The target was an N-acetyltransferase domain-containing protein, with the sequence: MNIVVREAAIEDAQLIAHLTRTCWTDKVAATSSGHHESSERVCNDLMQGGGFVLLLDDEPVGSVRWLPLDTENNCWEMLRMGVLPAFRGEALSQHLLEAVIHAAQTSGIEELRLGVRSDQPRLLDLYAAFEFELAPELEYSHANPNEPAPHVMRRFLRN

The starting design was a 68-residue minibinder: EEPGVEVYPSKSVERFPRLGIIRVTELLYNKKTGLFLRELTVTDRIYFDKKGNPRRKRQRWYRFNRNR

In silico complex, binder last:
């Protein structure tokens, strides 16, 4: 079995939009904008920041994106990390996180931030295991105003 | 004790000048146990756009040991 995380190209925009919508169908509040992710939005994100696609035996099964924060030097904010429902329970999403951390470290990034949805509190433990800490003073930049504010977690990176 | 904190890398570089490709591969092993942890490959493709400007397209690939 071959677990690969590869950097997304602009040409992956439609694939990543599909992965995001599929990941959101049964586990996330209906008001989340992830249910309606467009390839145009993904393309813009990939141009401004970057992304990764998770593959299991060459089949795309998950993705994540990141954007630089305009208000902070050398800081990335992660968004839309997810694995297809059929592949959950195999701890595969951790590899997406590992790739983002490594790419950030090797790109000179000093800090990573992410939002944890209020309807997914289990993820707090996952991110804490990767040395993220709650930062209640911060607001997530990509929050949907029609939903409860996500919990922001941050990790300072060693360079 | 800090088991698995230290890694040892094995690095290789492949150059394909006619294609404009440089590929760097790094294999990481747990230094204490020798267990393979992950592989990182960075591929840079260097080409010229329609205006003649040099461009670089970079892609990172990570391969993970499932049984670590």
């Amino acid at each position: 079995m071959n677990i690969v995380v590869r950097e997304a190209a602009i040409e992956d925009a439609q694939l990543i939009a599909h992965l995001t919508r599929t990941c959101w169908t049964d586990k996330v509040a209906a008001t989340s904008s992830g249910h309606h992710e467009s390839s145009e939005r993904v393309c813009n994100d990939l141009m401004q920041g970057g992304g990764f696609v998770l593959l299991l035996d060459d089949e795309p099964v998950g993705s994540v994106r990141w954007l630089p924060l305009d208000t902070e030097n050398n800081c990335w904010e992660m968004l839309r990390m997810g694995v297809l429902p059929a592949f959950r329970g195999e701890a595969l999403s951790q590899h997406l996180l590992e790739a983002v951390i490594h790419a950030a470290q090797t790109s000179g990034i000093e800090e990573l931030r992410l939002g944890v949805r209020s309807d997914q509190p289990r993820l707090l433990d996952l991110y804490a295991a990767f040395e993220f800490e709650l930062a209640p003073e911060l607001e997530y930049s990509h929050a949907n105003p029609n939903e409860p504010a996500p919990h922001v977690m941050r990790r300072f990176l060693r360079n | 004790e800090e088991p698995g904190v230290e890694v040892y890398p094995s690095k290789s570089v492949e150059r394909f000048p006619r294609l404009g490709i440089i590929r760097v591969t790094e294999l990481l092993y747990n230094k204490k146990t020798g267990l393979f942890l992950r592989e990182l490959t960075v591929t840079d493709r260097i080409y010229f756009d329609k205006k003649g400007n040099p461009r670089r397209k970079r892609q990172r690939w990570y391969r993970f040991n499932r049984n670590r």

The site comprised the target's N-terminal strand (I3 to E7), nearby F52, and a helical face running from Q94 to S107. The binder's fourth strand paired with the target strand through the backbones of R60, Y62 and F64, whose side chains reached the helix. All structures were modeled, and every effect on binding is a prediction drawn from them rather than a measurement. Each binder mutant was made from, and compared with, the best design so far, termed the reference.

Introducing Y62T gave a large decline in predicted binding. The tyrosine had rested against target V5, F52, A99 and H102 and hydrogen-bonded to H102. The mutant could not be placed reliably, but threonine was probably too short to span strand and helix.

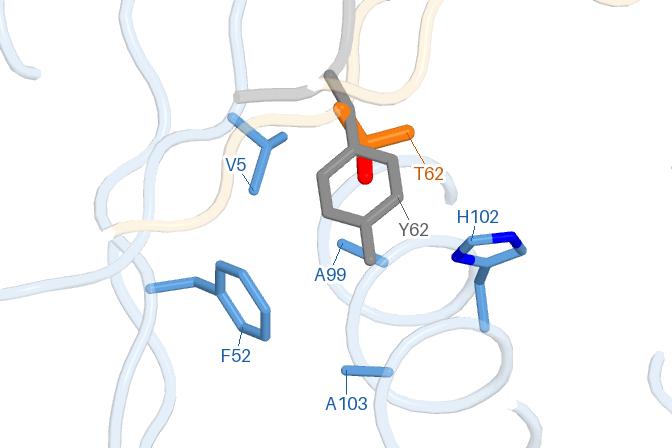
Y62T laid onto the reference pose beside target V5, F52, A99 and H102, with the old side chain gray, the new one orange and target residues blue. In every panel, a dashed line is a polar contact in that particular model; the description keeps to bonds found in a majority of the models.

For R58H with R63K, the computed outcome was negative for binding. Both fourth-strand arginines had only grazed the target, R58 at E7 and R63 at N2 and I3. These contacts did not explain the decline, and the mutant had no dependable pose.

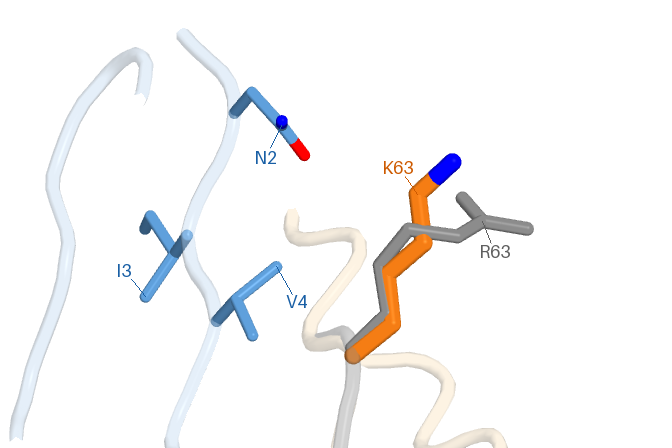
R63K beside target N2, I3 and V4.

The affinity of the Y62S mutant was estimated to be far lower than that of the reference, and its placement was uncertain. Serine, like threonine, offered a hydroxyl without a ring, suggesting that the tyrosine's reach and packing surface were what mattered.

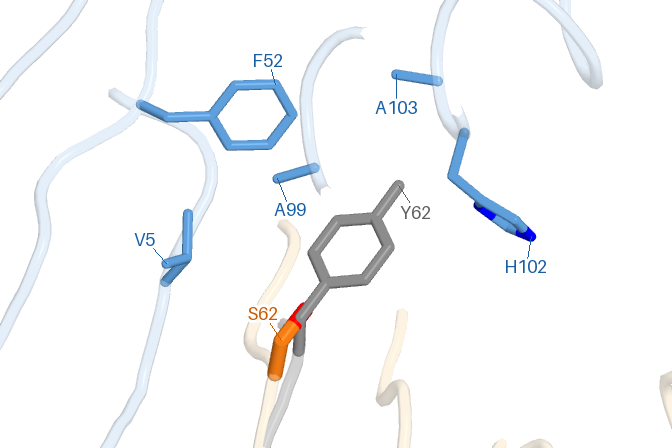
Y62S laid onto the reference pose near target V5, F52, A99 and H102.

With R66P, the binder's modeled grip tightened, and this mutant became the reference. The loop arginine had lain against target M1 and I3 and formed a salt bridge with E90. Proline kept only the I3 contact, while binder R38 gained a salt bridge to target E98. Proline's restricted backbone may have steadied the loop just beyond the paired strand.

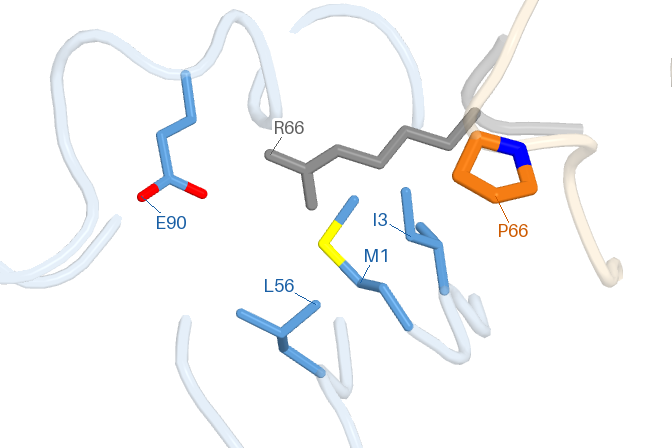
R66P with target M1, I3, L56 and E90.

The replacement R63S left the predicted hold on the target far looser. The arginine had merely brushed target N2, I3 and V4, and no reliable pose emerged for the mutant, so the contacts left the size of this loss unexplained.

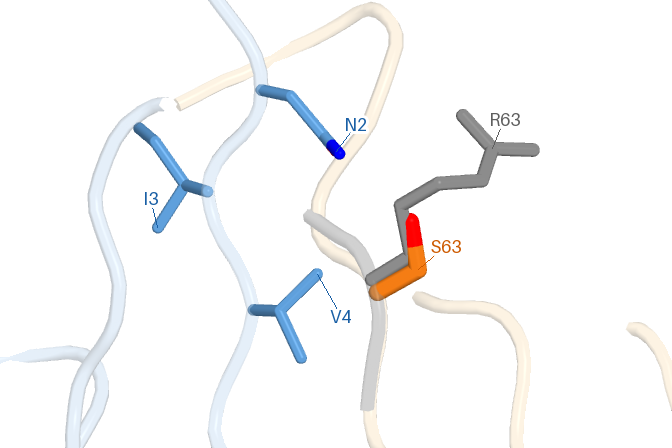
R63S beside target N2, I3 and V4.

Taken on its own, L40I appeared to favor binding in the model and was carried forward. Both side chains at this third-strand position leaned on target H102. Elsewhere, binder P3 gained contact with target A129, F130 and E131, whereas binder R38 lost its bridge to E98, and target E7 lost its hydrogen bond from binder Q59 and its packing against binder R60. Beta-branched isoleucine generally suits strands and may have supported the sheet, although the contacts offered no clear cause.

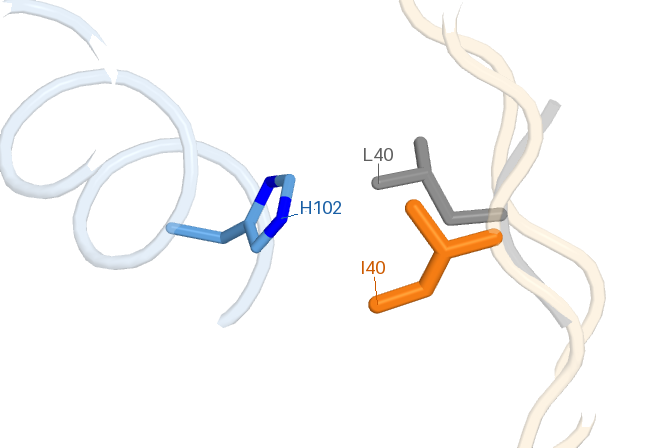
L40I against target H102.

Introducing R60Y and Y62I together produced a steep decline in predicted binding. Binder R60 had formed a salt bridge with target E7, lain against F52 and A103, and hydrogen-bonded to T106 and S107. Tyrosine there still packed against the target but lost those polar side-chain links, while isoleucine at position 62 retained packing only with target A99. Both positions stayed paired through the backbone, pointing to side-chain losses without separating the two replacements.

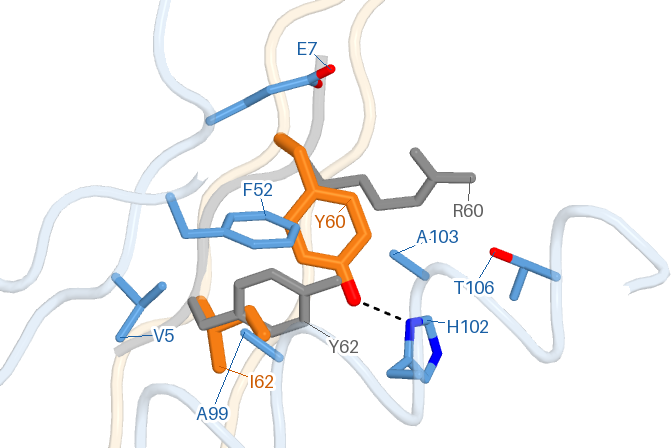
R60Y and Y62I among target V5, E7, F52, A99, H102 and A103.

Computed against the reference, E1D with R60G was strongly negative for binding. The binder's first residue went from glancing contact with target E98 and F130 to no stable contact. Glycine at position 60 preserved backbone bonding to target E7 but gave up the salt bridge and the contacts with F52 and the helix. R60G was thus the likelier cause, though it was not tested alone.

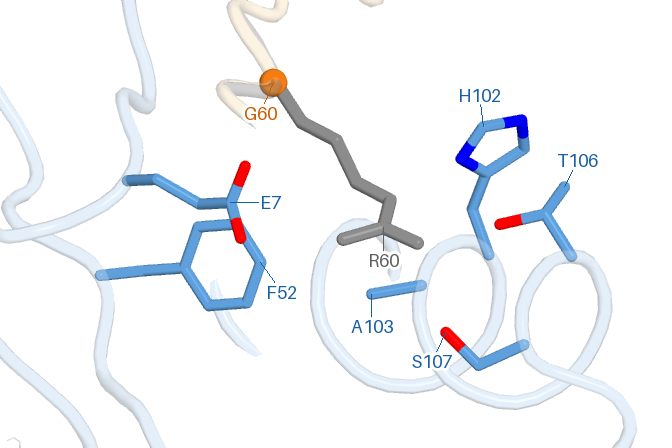
R60G with target E7, F52, A103, T106 and S107.

The mutant carrying G20I and L28R had a higher estimated affinity than the reference and took its place. Both positions lay in the second strand. Position 20 made no lasting target contact before or after, the new R28 only skimmed target H102, and binder P3 lost its contacts with target A129, F130 and E131. The contacts did not account for the gain. Replacing a flexible glycine may have stiffened the strand, but neither replacement could be credited individually.

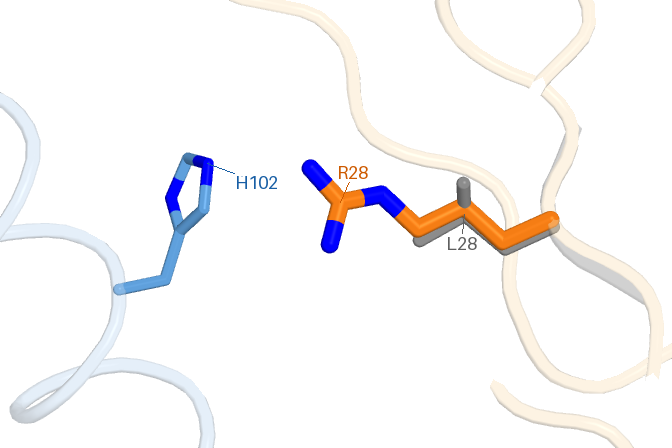
L28R near target H102.

With R63K alone, the modeled grip neither tightened nor loosened, and the reference was retained. Lysine settled against target V4, where arginine had lightly touched N2 and I3. Set beside the serine result, this suggested that a long, positively charged side chain suited the position. It also cast suspicion on R58H in the earlier pair, although the background had since changed.

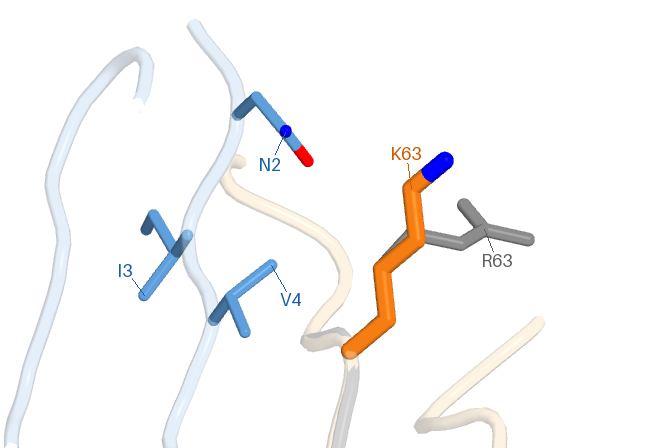
R63K alongside target N2, I3 and V4.

The combined change of R60E and Y62V made the predicted hold much looser. Both residues kept their backbone pairing, to target E7 and V5 respectively, but lost their side-chain contacts. Glutamate put a negative charge near target E7, where repulsion was plausible, and valine was probably too small to reach the helix. Their separate shares were unknown.

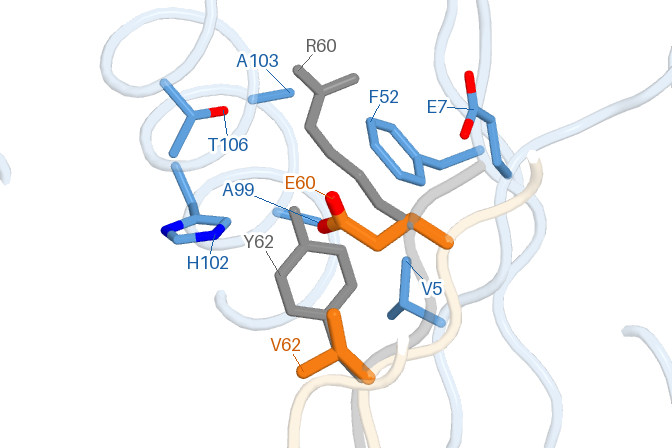
R60E and Y62V among target V5, E7, F52, A99, H102 and T106.

By itself, F64P appeared to disfavor binding in the model. The phenylalanine had paired with the backbone of target I3 and nestled among I3, V5, H95 and E98. Proline kept packing only with I3 and H95 and lost the backbone bond. Lacking an amide hydrogen, it was presumably ill suited to a paired strand, in contrast to the loop at binder position 66.

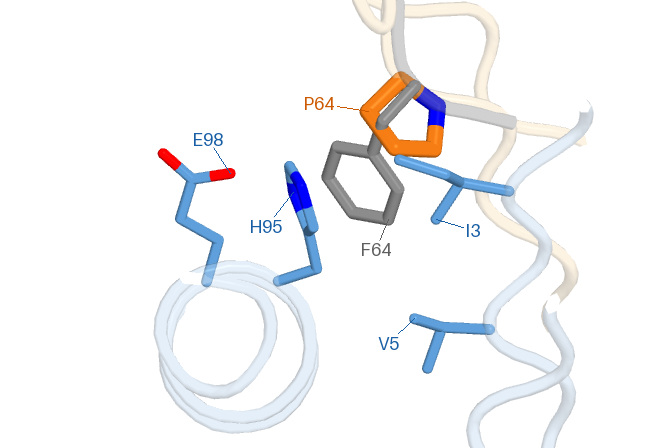
F64P with target I3, V5, H95 and E98.

Introducing R58V brought a decline in predicted binding. In the current reference, binder R58 hydrogen-bonded to the backbone of target T106, near the end of the helix. Valine, whose side chain cannot donate such a bond, only grazed target E7.

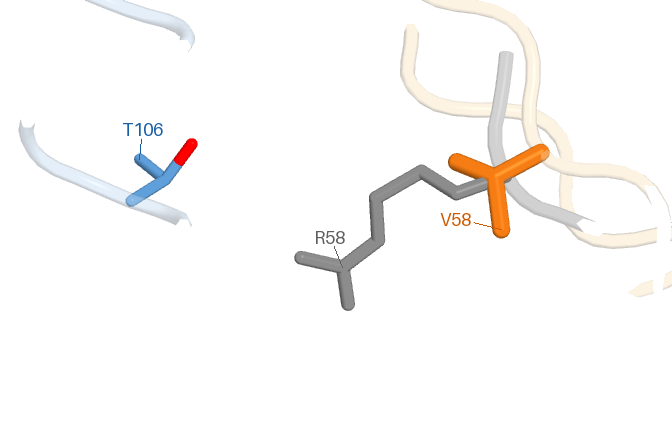
R58V near target T106.

For I40R with R60K, the computed outcome was sharply negative for binding, and no trustworthy pose was obtained. Arginine placed a charge where isoleucine had met target H102. Lysine kept the charge at position 60 but lacked the branched guanidinium group that probably let arginine engage target E7 and the helix at once. Either replacement, or both, could have been responsible.

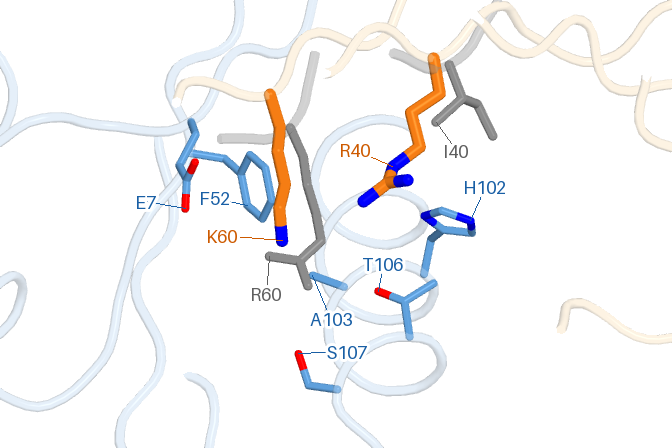
I40R and R60K with target E7, F52, H102, A103, T106 and S107.

The affinity of the R58Y mutant was estimated to be far below that of the reference. Like valine, tyrosine lost the bond to the target T106 backbone and made only marginal contact with E7. This supported a role for arginine's reach and hydrogen bonding, but did not explain why tyrosine cost more than valine.

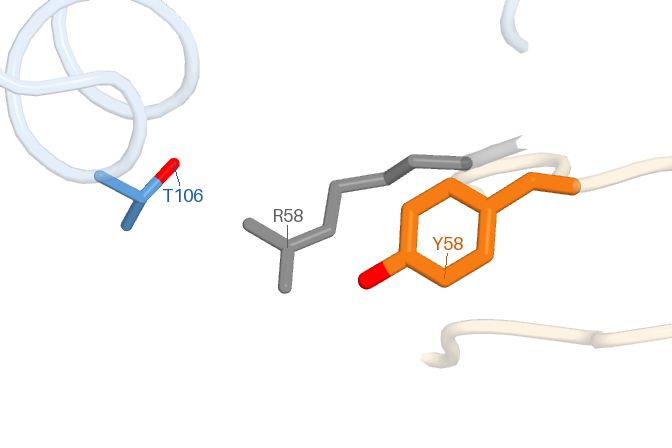
R58Y near target T106.

With S12T, the predicted grip stayed about the same, and the replacement was not kept. Neither residue at this first-strand position made steady contact with the target, consistent with a conservative exchange away from the interface.

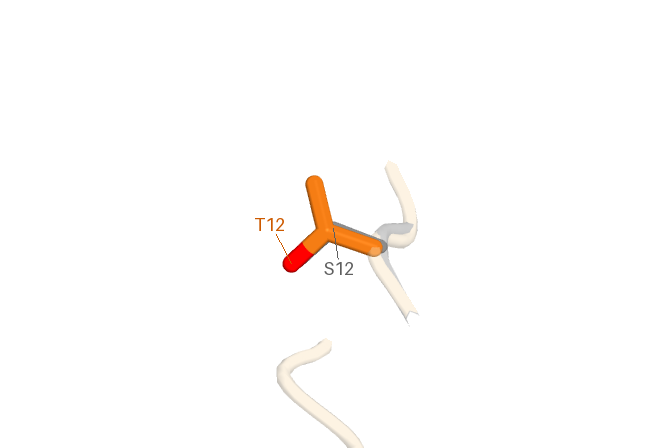
S12T, with no target residue close enough to be drawn.

The replacement R68Y left the computed hold neither tighter nor looser, so the reference stood. The binder's terminal arginine had scarcely reached target Q94 and H95, whereas tyrosine lay against H95 and hydrogen-bonded to E98. The cost of ordering a mobile chain end may have offset these new contacts.

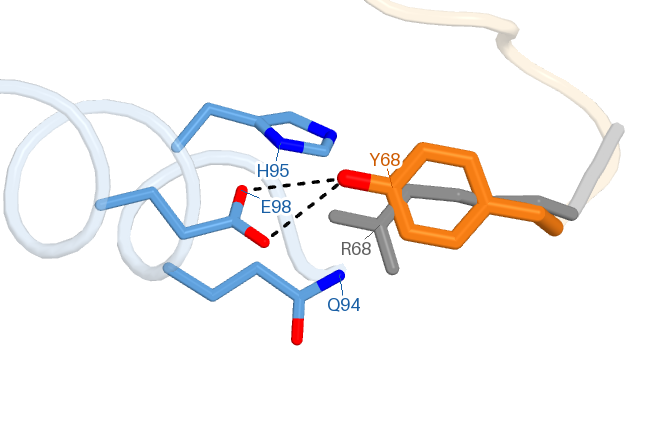
R68Y with target Q94, H95 and E98.

The best design of the series carried G20I, L28R, L40I and R66P. It had a confidently modeled interface and ranked far above the start in predicted binding.

Its sequence was: EEPGVEVYPSKSVERFPRLIIIRVTELRYNKKTGLFLREITVTDRIYFDKKGNPRRKRQRWYRFNPNR

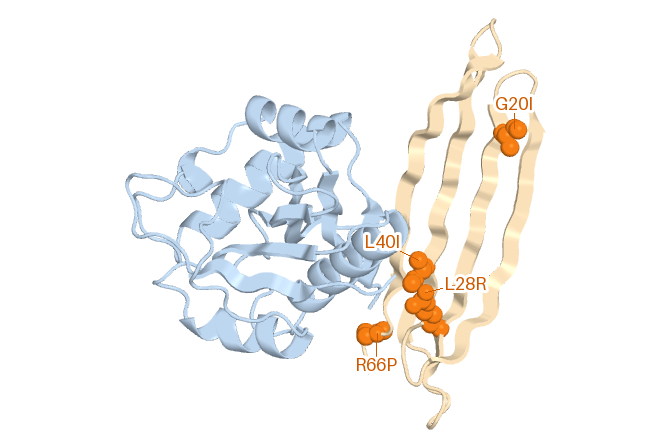
The final complex, with the target pale blue, the binder pale orange and the side chains that differ from the start as orange spheres.

Overall, the predictions favored a binder strand paired with target I3, V5 and E7 and bearing side chains long enough to engage the adjacent helix. On the binder, this meant arginine at position 60 to link target E7 with T106 and S107, tyrosine at 62 to cover target V5, F52, A99 and H102, and phenylalanine at 64 to pack while preserving the backbone pairing. Arginine was preferred at 58, where it reached the target T106 backbone, and either arginine or lysine served at 63. Around this core, the models favored isoleucine at 40 against target H102, proline in the loop at 66, and binder I20 and R28 as a pair. They argued against small side chains at 62, serine at 63, proline at 64 within the paired strand, and giving up the arginine at 58 or 60, although position 60 was only ever changed alongside another.